Student: The target is the LOB domain of Arabidopsis thaliana LOB domain-containing protein 22: QACAACKYQRRKCAPDCLLAPYFPHDRHRQFLNAHKLFGVSNITKIIKSLTPPEKDAAMHTIMFQSDARANDPVDGCYGIIKKLQYQIEYTRNELEIVLQQL

The starting design is a 94-residue minibinder: GLSPGGRRELEREERKRELKARARELMEKAEELAREQREAIKQWRADQRELKKFGIDLGKYMPGWKEKNKEIAKMEKQLEELDKFLEEAKKIVQ

In silico complex, binder last:
Amino acid sequence: QACAACKYQRRKCAPDCLLAPYFPHDRHRQFLNAHKLFGVSNITKIIKSLTPPEKDAAMHTIMFQSDARANDPVDGCYGIIKKLQYQIEYTRNELEIVLQQL
Amino acid sequence: GLSPGGRRELEREERKRELKARARELMEKAEELAREQREAIKQWRADQRELKKFGIDLGKYMPGWKEKNKEIAKMEKQLEELDKFLEEAKKIVQ
């Protein structure tokens, strides 16, 4: 069964496909996220020369960043940090009000 | 029963106890959020280092990268200020 990357590119998925371990046939959305942010050709160039553990590390990070961008098109992973900043500011302000009433 | 003065004092103490309980709840929430933000910032920097090691400059793909890193440094300082604020709050709520 062709991986999501080869299926999208409309090409035959060889047994030694670099991307198949990371984008199996049922992870089309995850592949599109990575393709949209980084580009499949750039990803391939980068991981082609990496050792297997380096490939896993690079791809884990690539997939995390691209999925975060799909979830927050404006800020991506920064949006996670920014949301927490707003929650902290809100909680601190509420605490300050409560302490002033003591 | 309690006199009017005794009842007013009891009600003030009950309100004070409720405010302290609310403050403790908010302090625990703030501590949890701060831990989560520290972990998220750590991950942000680790991901940048990881991708750069393999030839990917994440700044090329993320608008406002320099400004976002500057804001993150400011957030880290604000977390230090939050720690100090929470330590003072502990003294108030005992």

How does it sit?

Tutor: All structures and binding effects here are computed, with nothing measured. Two binder helices lie along the target's helical stretch from Cys77 to Leu102. The end of helix 1 and the connecting loop cover a second patch, around target Phe38, Ile46 and Thr61. This design is our first reference.

Student: Does Q43F/D47L/Y61F/K68R leave predicted affinity intact?

Tutor: Yes, it is about the same, so the reference stays. On helix 1, Phe43 newly reaches target His60, Thr61 and Phe64, while Leu47 meets target Phe38 but gives up aspartate's hydrogen bond to target Gln65. Binder Phe61 and Arg68 largely repeat their predecessors' contacts.

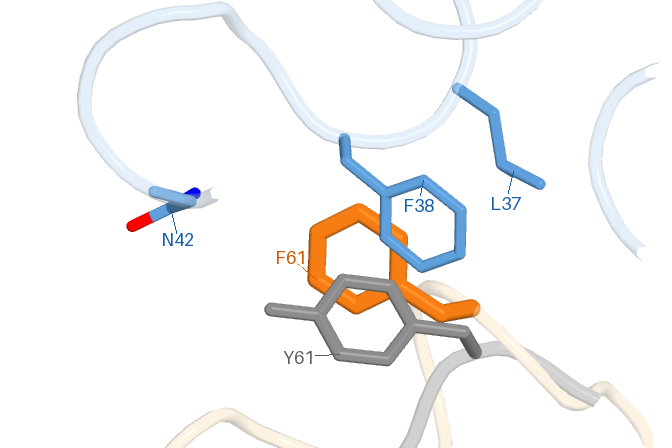
Y61F is shown with the old side chain gray, the new one orange, and target Leu37, Phe38 and Asn42 blue. Only one of the repeated predictions is pictured each time, with dashes for its possible hydrogen bonds; the text counts only contacts that most of the models share.

Student: Would A34F/Q37Y/Y61L/L82W be a gain or a loss for predicted binding?

Tutor: Neither one, and nothing carries forward. Binder Phe34 and Trp82 settle against target Ile88, but binder Tyr37 loses glutamine's hydrogen bond to the target Ile81 backbone, and Leu61 in the loop no longer reaches target Leu37. These changes may cancel.

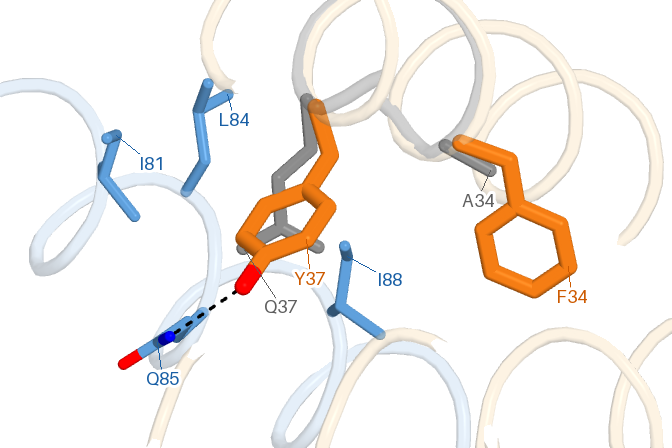
Q37Y and A34F appear with target Ile81, Leu84, Gln85 and Ile88.

Student: Assume K16E/R22Y/L26F/E71Y is introduced. Is binding predicted to drop?

Tutor: No, it is predicted to stay level, and the reference stands. Along helix 1, Phe26 adds target Val98 and Glu16 leans on target Leu102, but Tyr22 forfeits arginine's salt bridge to target Glu94. Binder Tyr71 only grazes the target, as glutamate does.

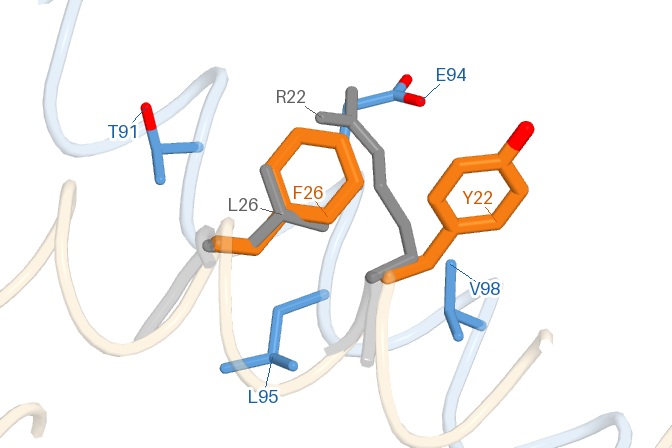
L26F and R22Y appear with target Thr91, Glu94, Leu95 and Val98.

Student: Is complex formation favoured or disfavoured by A30L/D47L/Y61F/K68R?

Tutor: Favoured, in the prediction, and this candidate becomes the reference. On helix 1, Ala30 hardly reaches target Thr91, whereas leucine nestles among target Ile88, Thr91, Arg92 and Leu95. The other three replacements also occur in the first, level candidate. That suggests filling this largely nonpolar hollow helps, though the two candidates differ at binder position 43 too.

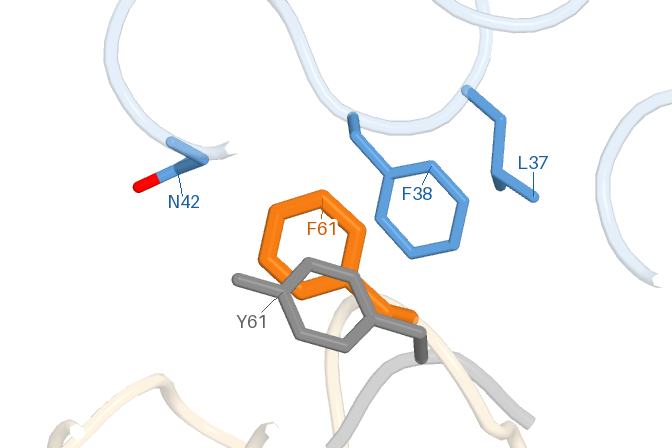
Y61F appears with target Leu37, Phe38 and Asn42.

Student: Does Q43F/Q78K leave the expected affinity intact?

Tutor: Yes, it holds, and the reference is unchanged. Binder Phe43 trades glutamine's hydrogen bonds to target His60 and Thr61 for ring contact. On helix 2, Lys78 exchanges a hydrogen bond to target Gln85 for a salt bridge to target Glu89. Each swaps one interaction for another.

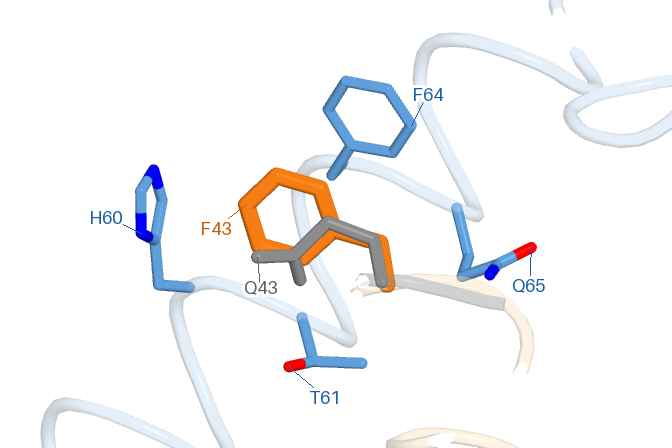
Q43F appears with target His60, Thr61, Phe64 and Gln65.

Student: Would L47F/K52R/F61E/R68E be a gain or a loss for binding?

Tutor: A large predicted loss, so it is dropped. In the loop, Glu61 loses phenylalanine's hold on target Leu37 and Phe38, along with the backbone hydrogen bond to target Arg69. On helix 2, Glu68 puts a like charge beside target Asp75 in place of a salt bridge. Both plausibly hurt. Binder Phe47 keeps leucine's partners, and Arg52 makes no lasting contact.

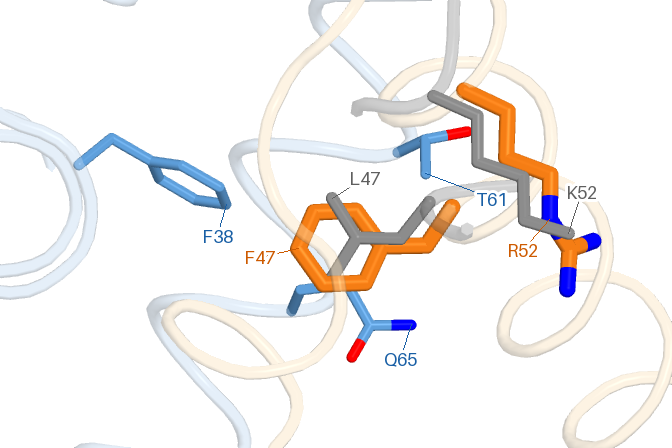
L47F and K52R appear with target Phe38, Thr61 and Gln65.

Student: Suppose K16W/L30E/I41F/L47Y is introduced. Is binding predicted to drop?

Tutor: Yes, sharply, and the reference stays. Binder Glu30 hydrogen-bonds to the target Arg92 backbone but loses target Leu95, and burying a charge where leucine fits is probably costly. Binder Trp16 stays peripheral, while Phe41 and Tyr47 keep the old partners, although their bulk could contribute.

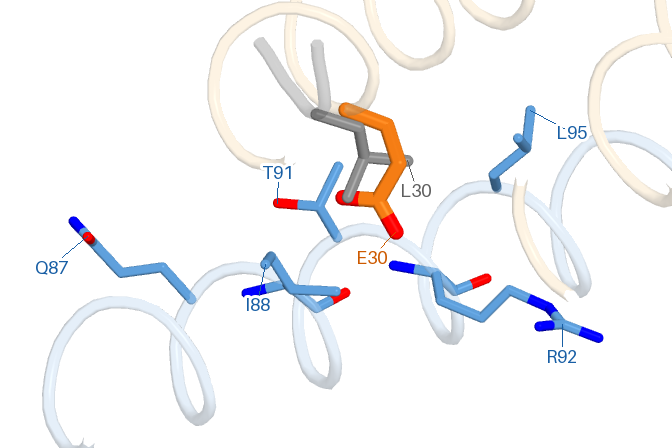
L30E appears with target Ile88, Thr91, Arg92 and Leu95.

Student: Is complex formation favoured or disfavoured by F54T/F85Y?

Tutor: It is predicted to be favoured, and both replacements enter the reference. On helix 2, Tyr85 keeps target Arg92 and Leu95, gives up Leu99, and gains hydrogen bonds to Glu96 and its backbone. A ring with a hydroxyl may suit this partly charged surface. Binder Thr54 retains target Ile46 and adds Lys45, so neither replacement earns sole credit.

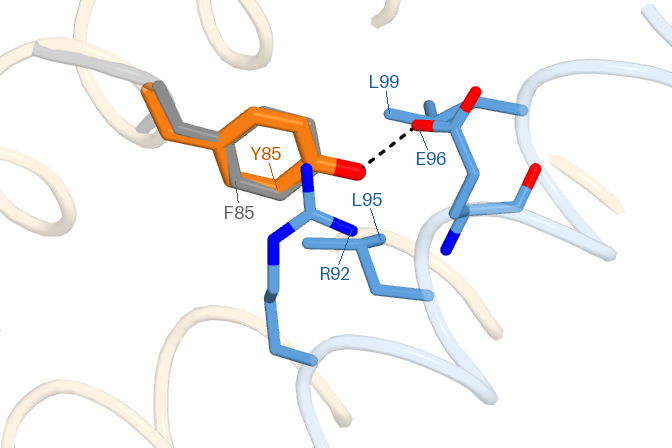
F85Y appears with target Arg92, Leu95, Glu96 and Leu99.

Student: Does K20V/A40F/F61M/Y85D leave affinity intact?

Tutor: No, predicted affinity drops, and the candidate is set aside. Binder Asp85 forms a salt bridge with target Arg92 but loses tyrosine's packing and hydrogen bonds. Binder Met61 keeps only target Phe38, and binder Val20 scarcely reaches target Leu102. Phe40 on helix 1 extends from target Ile81 to Phe64, Cys77 and Ile80 without rescuing the combination.

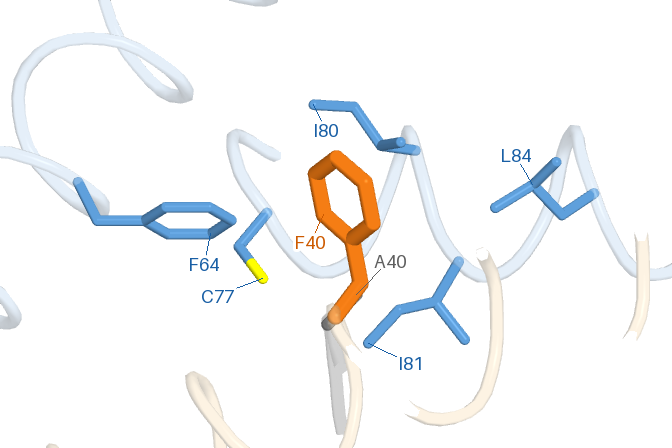
A40F appears with target Phe64, Cys77, Ile80 and Ile81.

Student: Would E50F/R68D/I72W/Q78Y be a gain or a loss for modelled binding?

Tutor: Neither, so the reference holds. Binder Phe50 shifts from target Ile46 toward target Leu50 and Ala57. On helix 2, Asp68 loses the salt bridge, Trp72 loses most of isoleucine's contact, and Tyr78 swaps a hydrogen bond for contact with target Ile88. The contacts don't explain why this costs so little.

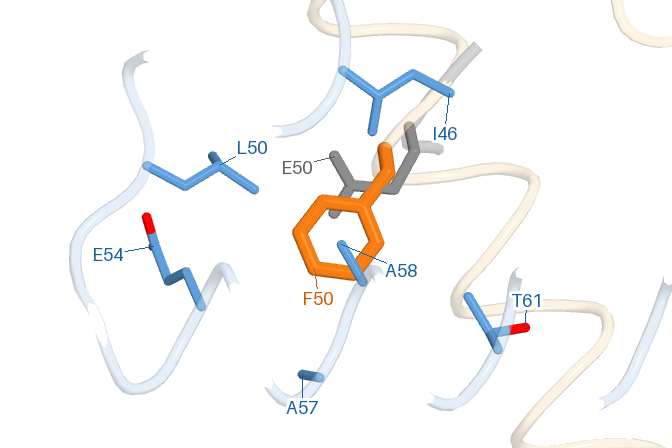
E50F appears with target Ile46, Leu50, Ala57 and Ala58.

Student: Assume Q43F/E50L/T54F/I56L is introduced. Is binding predicted to drop?

Tutor: No, it is predicted to rise slightly, making this the reference. Binder Leu50 keeps target Ile46 and Ala58 and adds Ile62, a nonpolar patch that probably suits leucine better than glutamate. Binder Phe54 reaches target Leu50, binder Phe43 covers target His60, Thr61 and Phe64, and binder Leu56 loses target Asn42. The small gain belongs to the group.

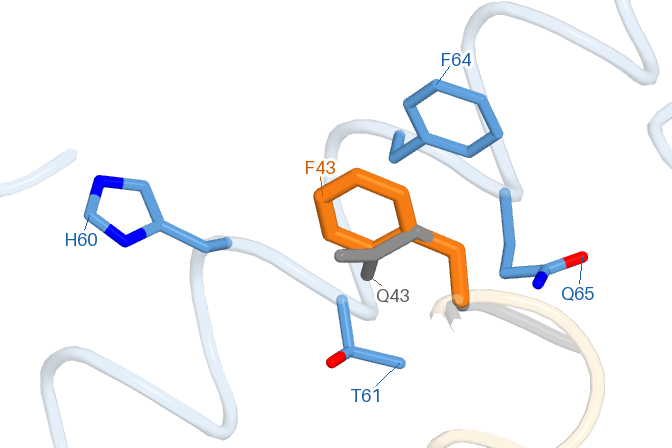
Q43F is shown beside target His60, Thr61, Phe64 and Gln65.

Student: Is complex formation favoured or disfavoured by A23I/W44Y/A46Q/M62W?

Tutor: Disfavoured, by prediction, and none is kept. On helix 1, Tyr44 retains target Cys77 and Ile81 but loses Tyr78, perhaps because it is smaller than tryptophan. Binder Ile23 and Trp62 gain contacts, and Gln46 stays on target Thr61, so the cause is uncertain.

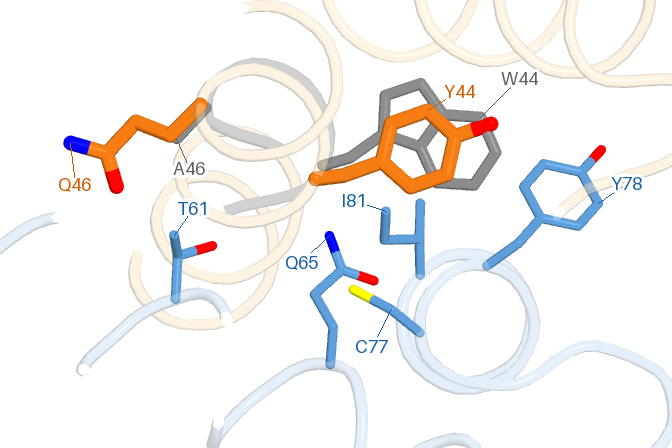
W44Y and A46Q appear with target Thr61, Cys77, Tyr78 and Ile81.

Student: Does F43D/R68H leave computed affinity intact?

Tutor: Yes, it is intact, with no change of reference. Binder Asp43 hydrogen-bonds to target His60 and Gln65, which may compensate for the missing ring. Binder His68 still rests on target Tyr78 without arginine's salt bridge, suggesting that bridge is dispensable.

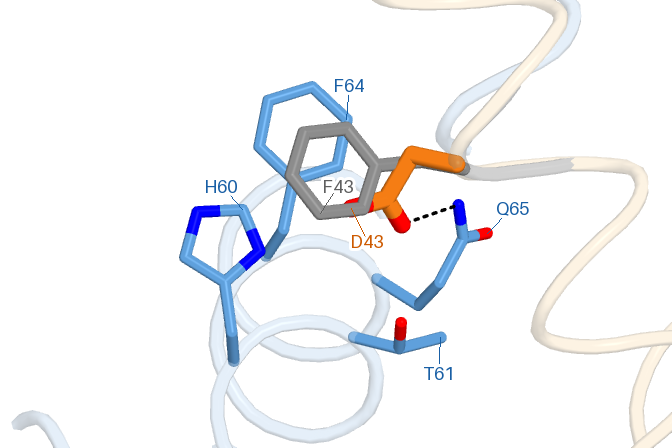
F43D appears with target His60, Thr61, Phe64 and Gln65.

Student: Would K16H/M62E/R68L/Y85L be a gain or a loss for binding?

Tutor: A predicted loss, so the reference stays. Binder Leu85 touches tyrosine's partners but lacks its hydrogen bonds to target Glu96, and binder Leu68 cannot pair with target Asp75. Binder His16 and Glu62 change little directly. Losing the tyrosine may matter, though it is not isolated.

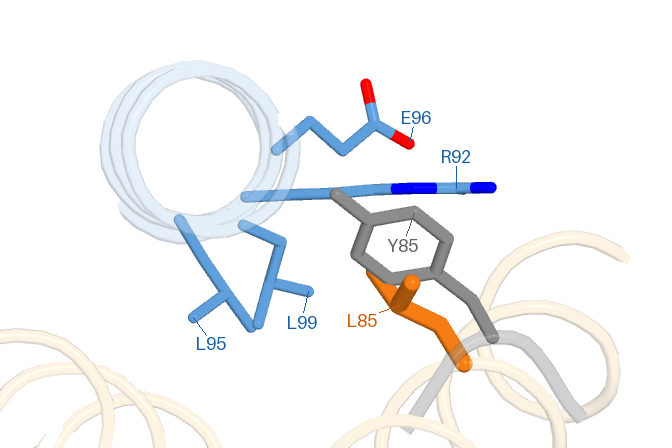
Y85L appears with target Arg92, Leu95, Glu96 and Leu99.

Student: Suppose L56D/Q78S is introduced. Is binding predicted to drop?

Tutor: No, it is predicted to stay level, and neither is adopted. In the loop, Asp56 only brushes target Ile46, where leucine sits against it, and binder Ser78 loses the hydrogen bond to target Gln85. Both contacts seem to carry little weight.

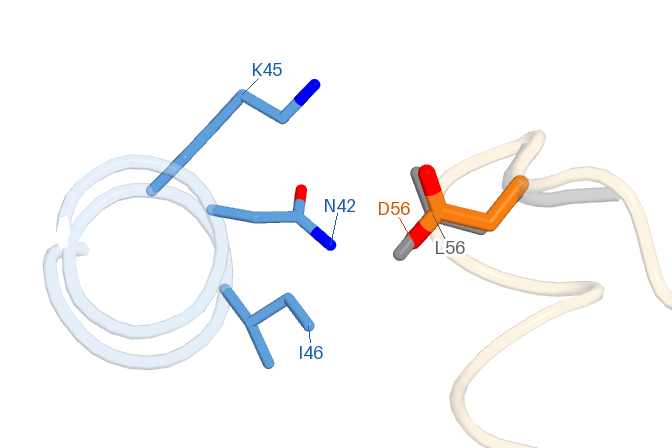
L56D appears with target Asn42, Lys45 and Ile46.

Student: Is complex formation favoured or disfavoured by K16L/L30N/A40W/P63L?

Tutor: Disfavoured in the model, so the reference remains. Binder Asn30 loses target Ile88 and Leu95, consistent with that hollow preferring a nonpolar side chain. Binder Trp40 touches more than alanine does, but may crowd neighbouring Trp44, which loses target Ile81. Binder Leu16 and Leu63 merely skim the target.

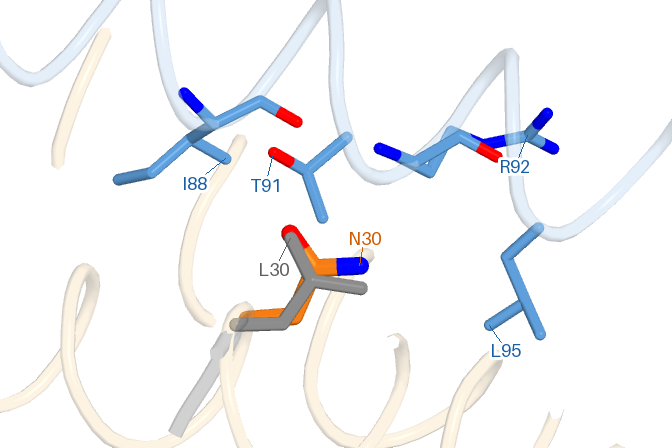
L30N appears with target Ile88, Thr91, Arg92 and Leu95.

Student: Does L50I/F54H/F61E/E71A leave affinity intact?

Tutor: No, predicted affinity falls, and nothing is kept. Binder Glu61 preserves phenylalanine's contacts this time, but its charge probably fits poorly against target Leu37 and Phe38. Binder Ile50 trades target Ile62 for Thr61, binder His54 loses target Leu50, and binder Ala71 retreats from target Tyr78, so the cost may be shared.

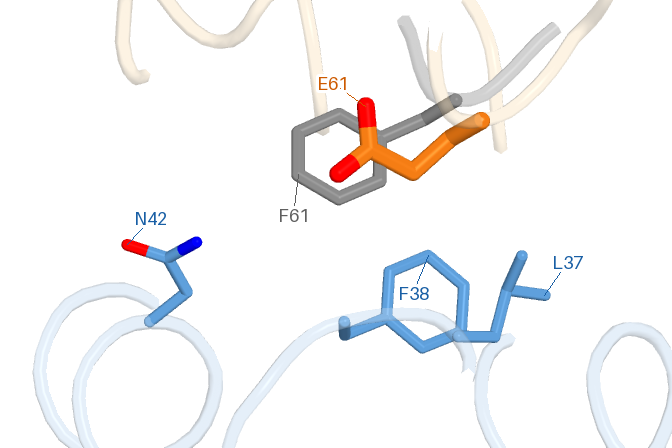
F61E appears with target Leu37, Phe38 and Asn42.

Student: Would R68K/Y85F be a gain or a loss for predicted binding?

Tutor: Neither one, and the reference stands. Binder Lys68 keeps the salt bridge to target Asp75. Binder Phe85 loses the hydrogen bonds to target Glu96 but regains target Leu99, suggesting that the ring matters more than its hydroxyl.

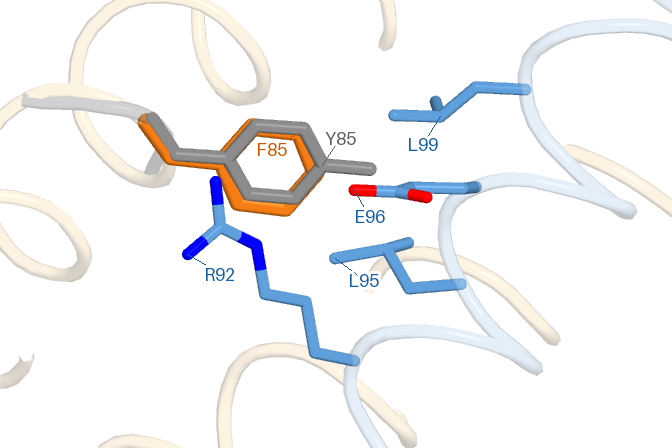
Y85F appears with target Arg92, Leu95, Glu96 and Leu99.

Student: Which design is best overall?

Tutor: The one carrying A30L/Q43F/D47L/E50L/I56L/Y61F/K68R/F85Y, with position 54 back at phenylalanine: GLSPGGRRELEREERKRELKARARELMEKLEELAREQREAIKFWRALQRLLKKFGLDLGKFMPGWKERNKEIAKMEKQLEELDKYLEEAKKIVQ

It is predicted to bind far better than the start, with a confidently modelled interface.

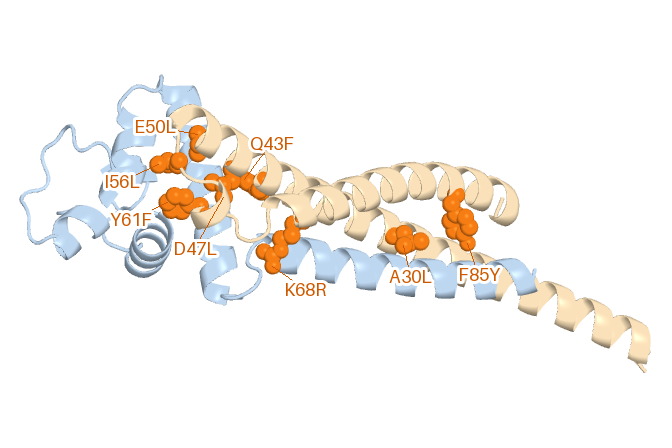
The whole final complex has the target pale blue and the binder pale orange, with side chains that differ from the start as orange spheres.

Student: What does this target want from a binder?

Tutor: The predictions favour nonpolar coverage of both patches, though grouped replacements make each preference an inference. Along the target's long helix, they favour binder Leu30 between target Ile88 and Leu95, binder Trp44 against target Cys77, Tyr78 and Ile81, and tyrosine or phenylalanine at binder position 85. On the second patch, they favour leucines at binder positions 47 and 50, and a hydrophobic residue such as phenylalanine at 61, against target Leu37 and Phe38.

Binder positions 43, 56 and 78 accept varied chemistry, and 68 can do without its salt bridge. The things to avoid are polar side chains at 30, glutamate at 61, and losing the ring at 85. Aromatics at 40 or 47 occur only in candidates predicted to bind worse, so extra bulk there is a poor bet even when it adds contact.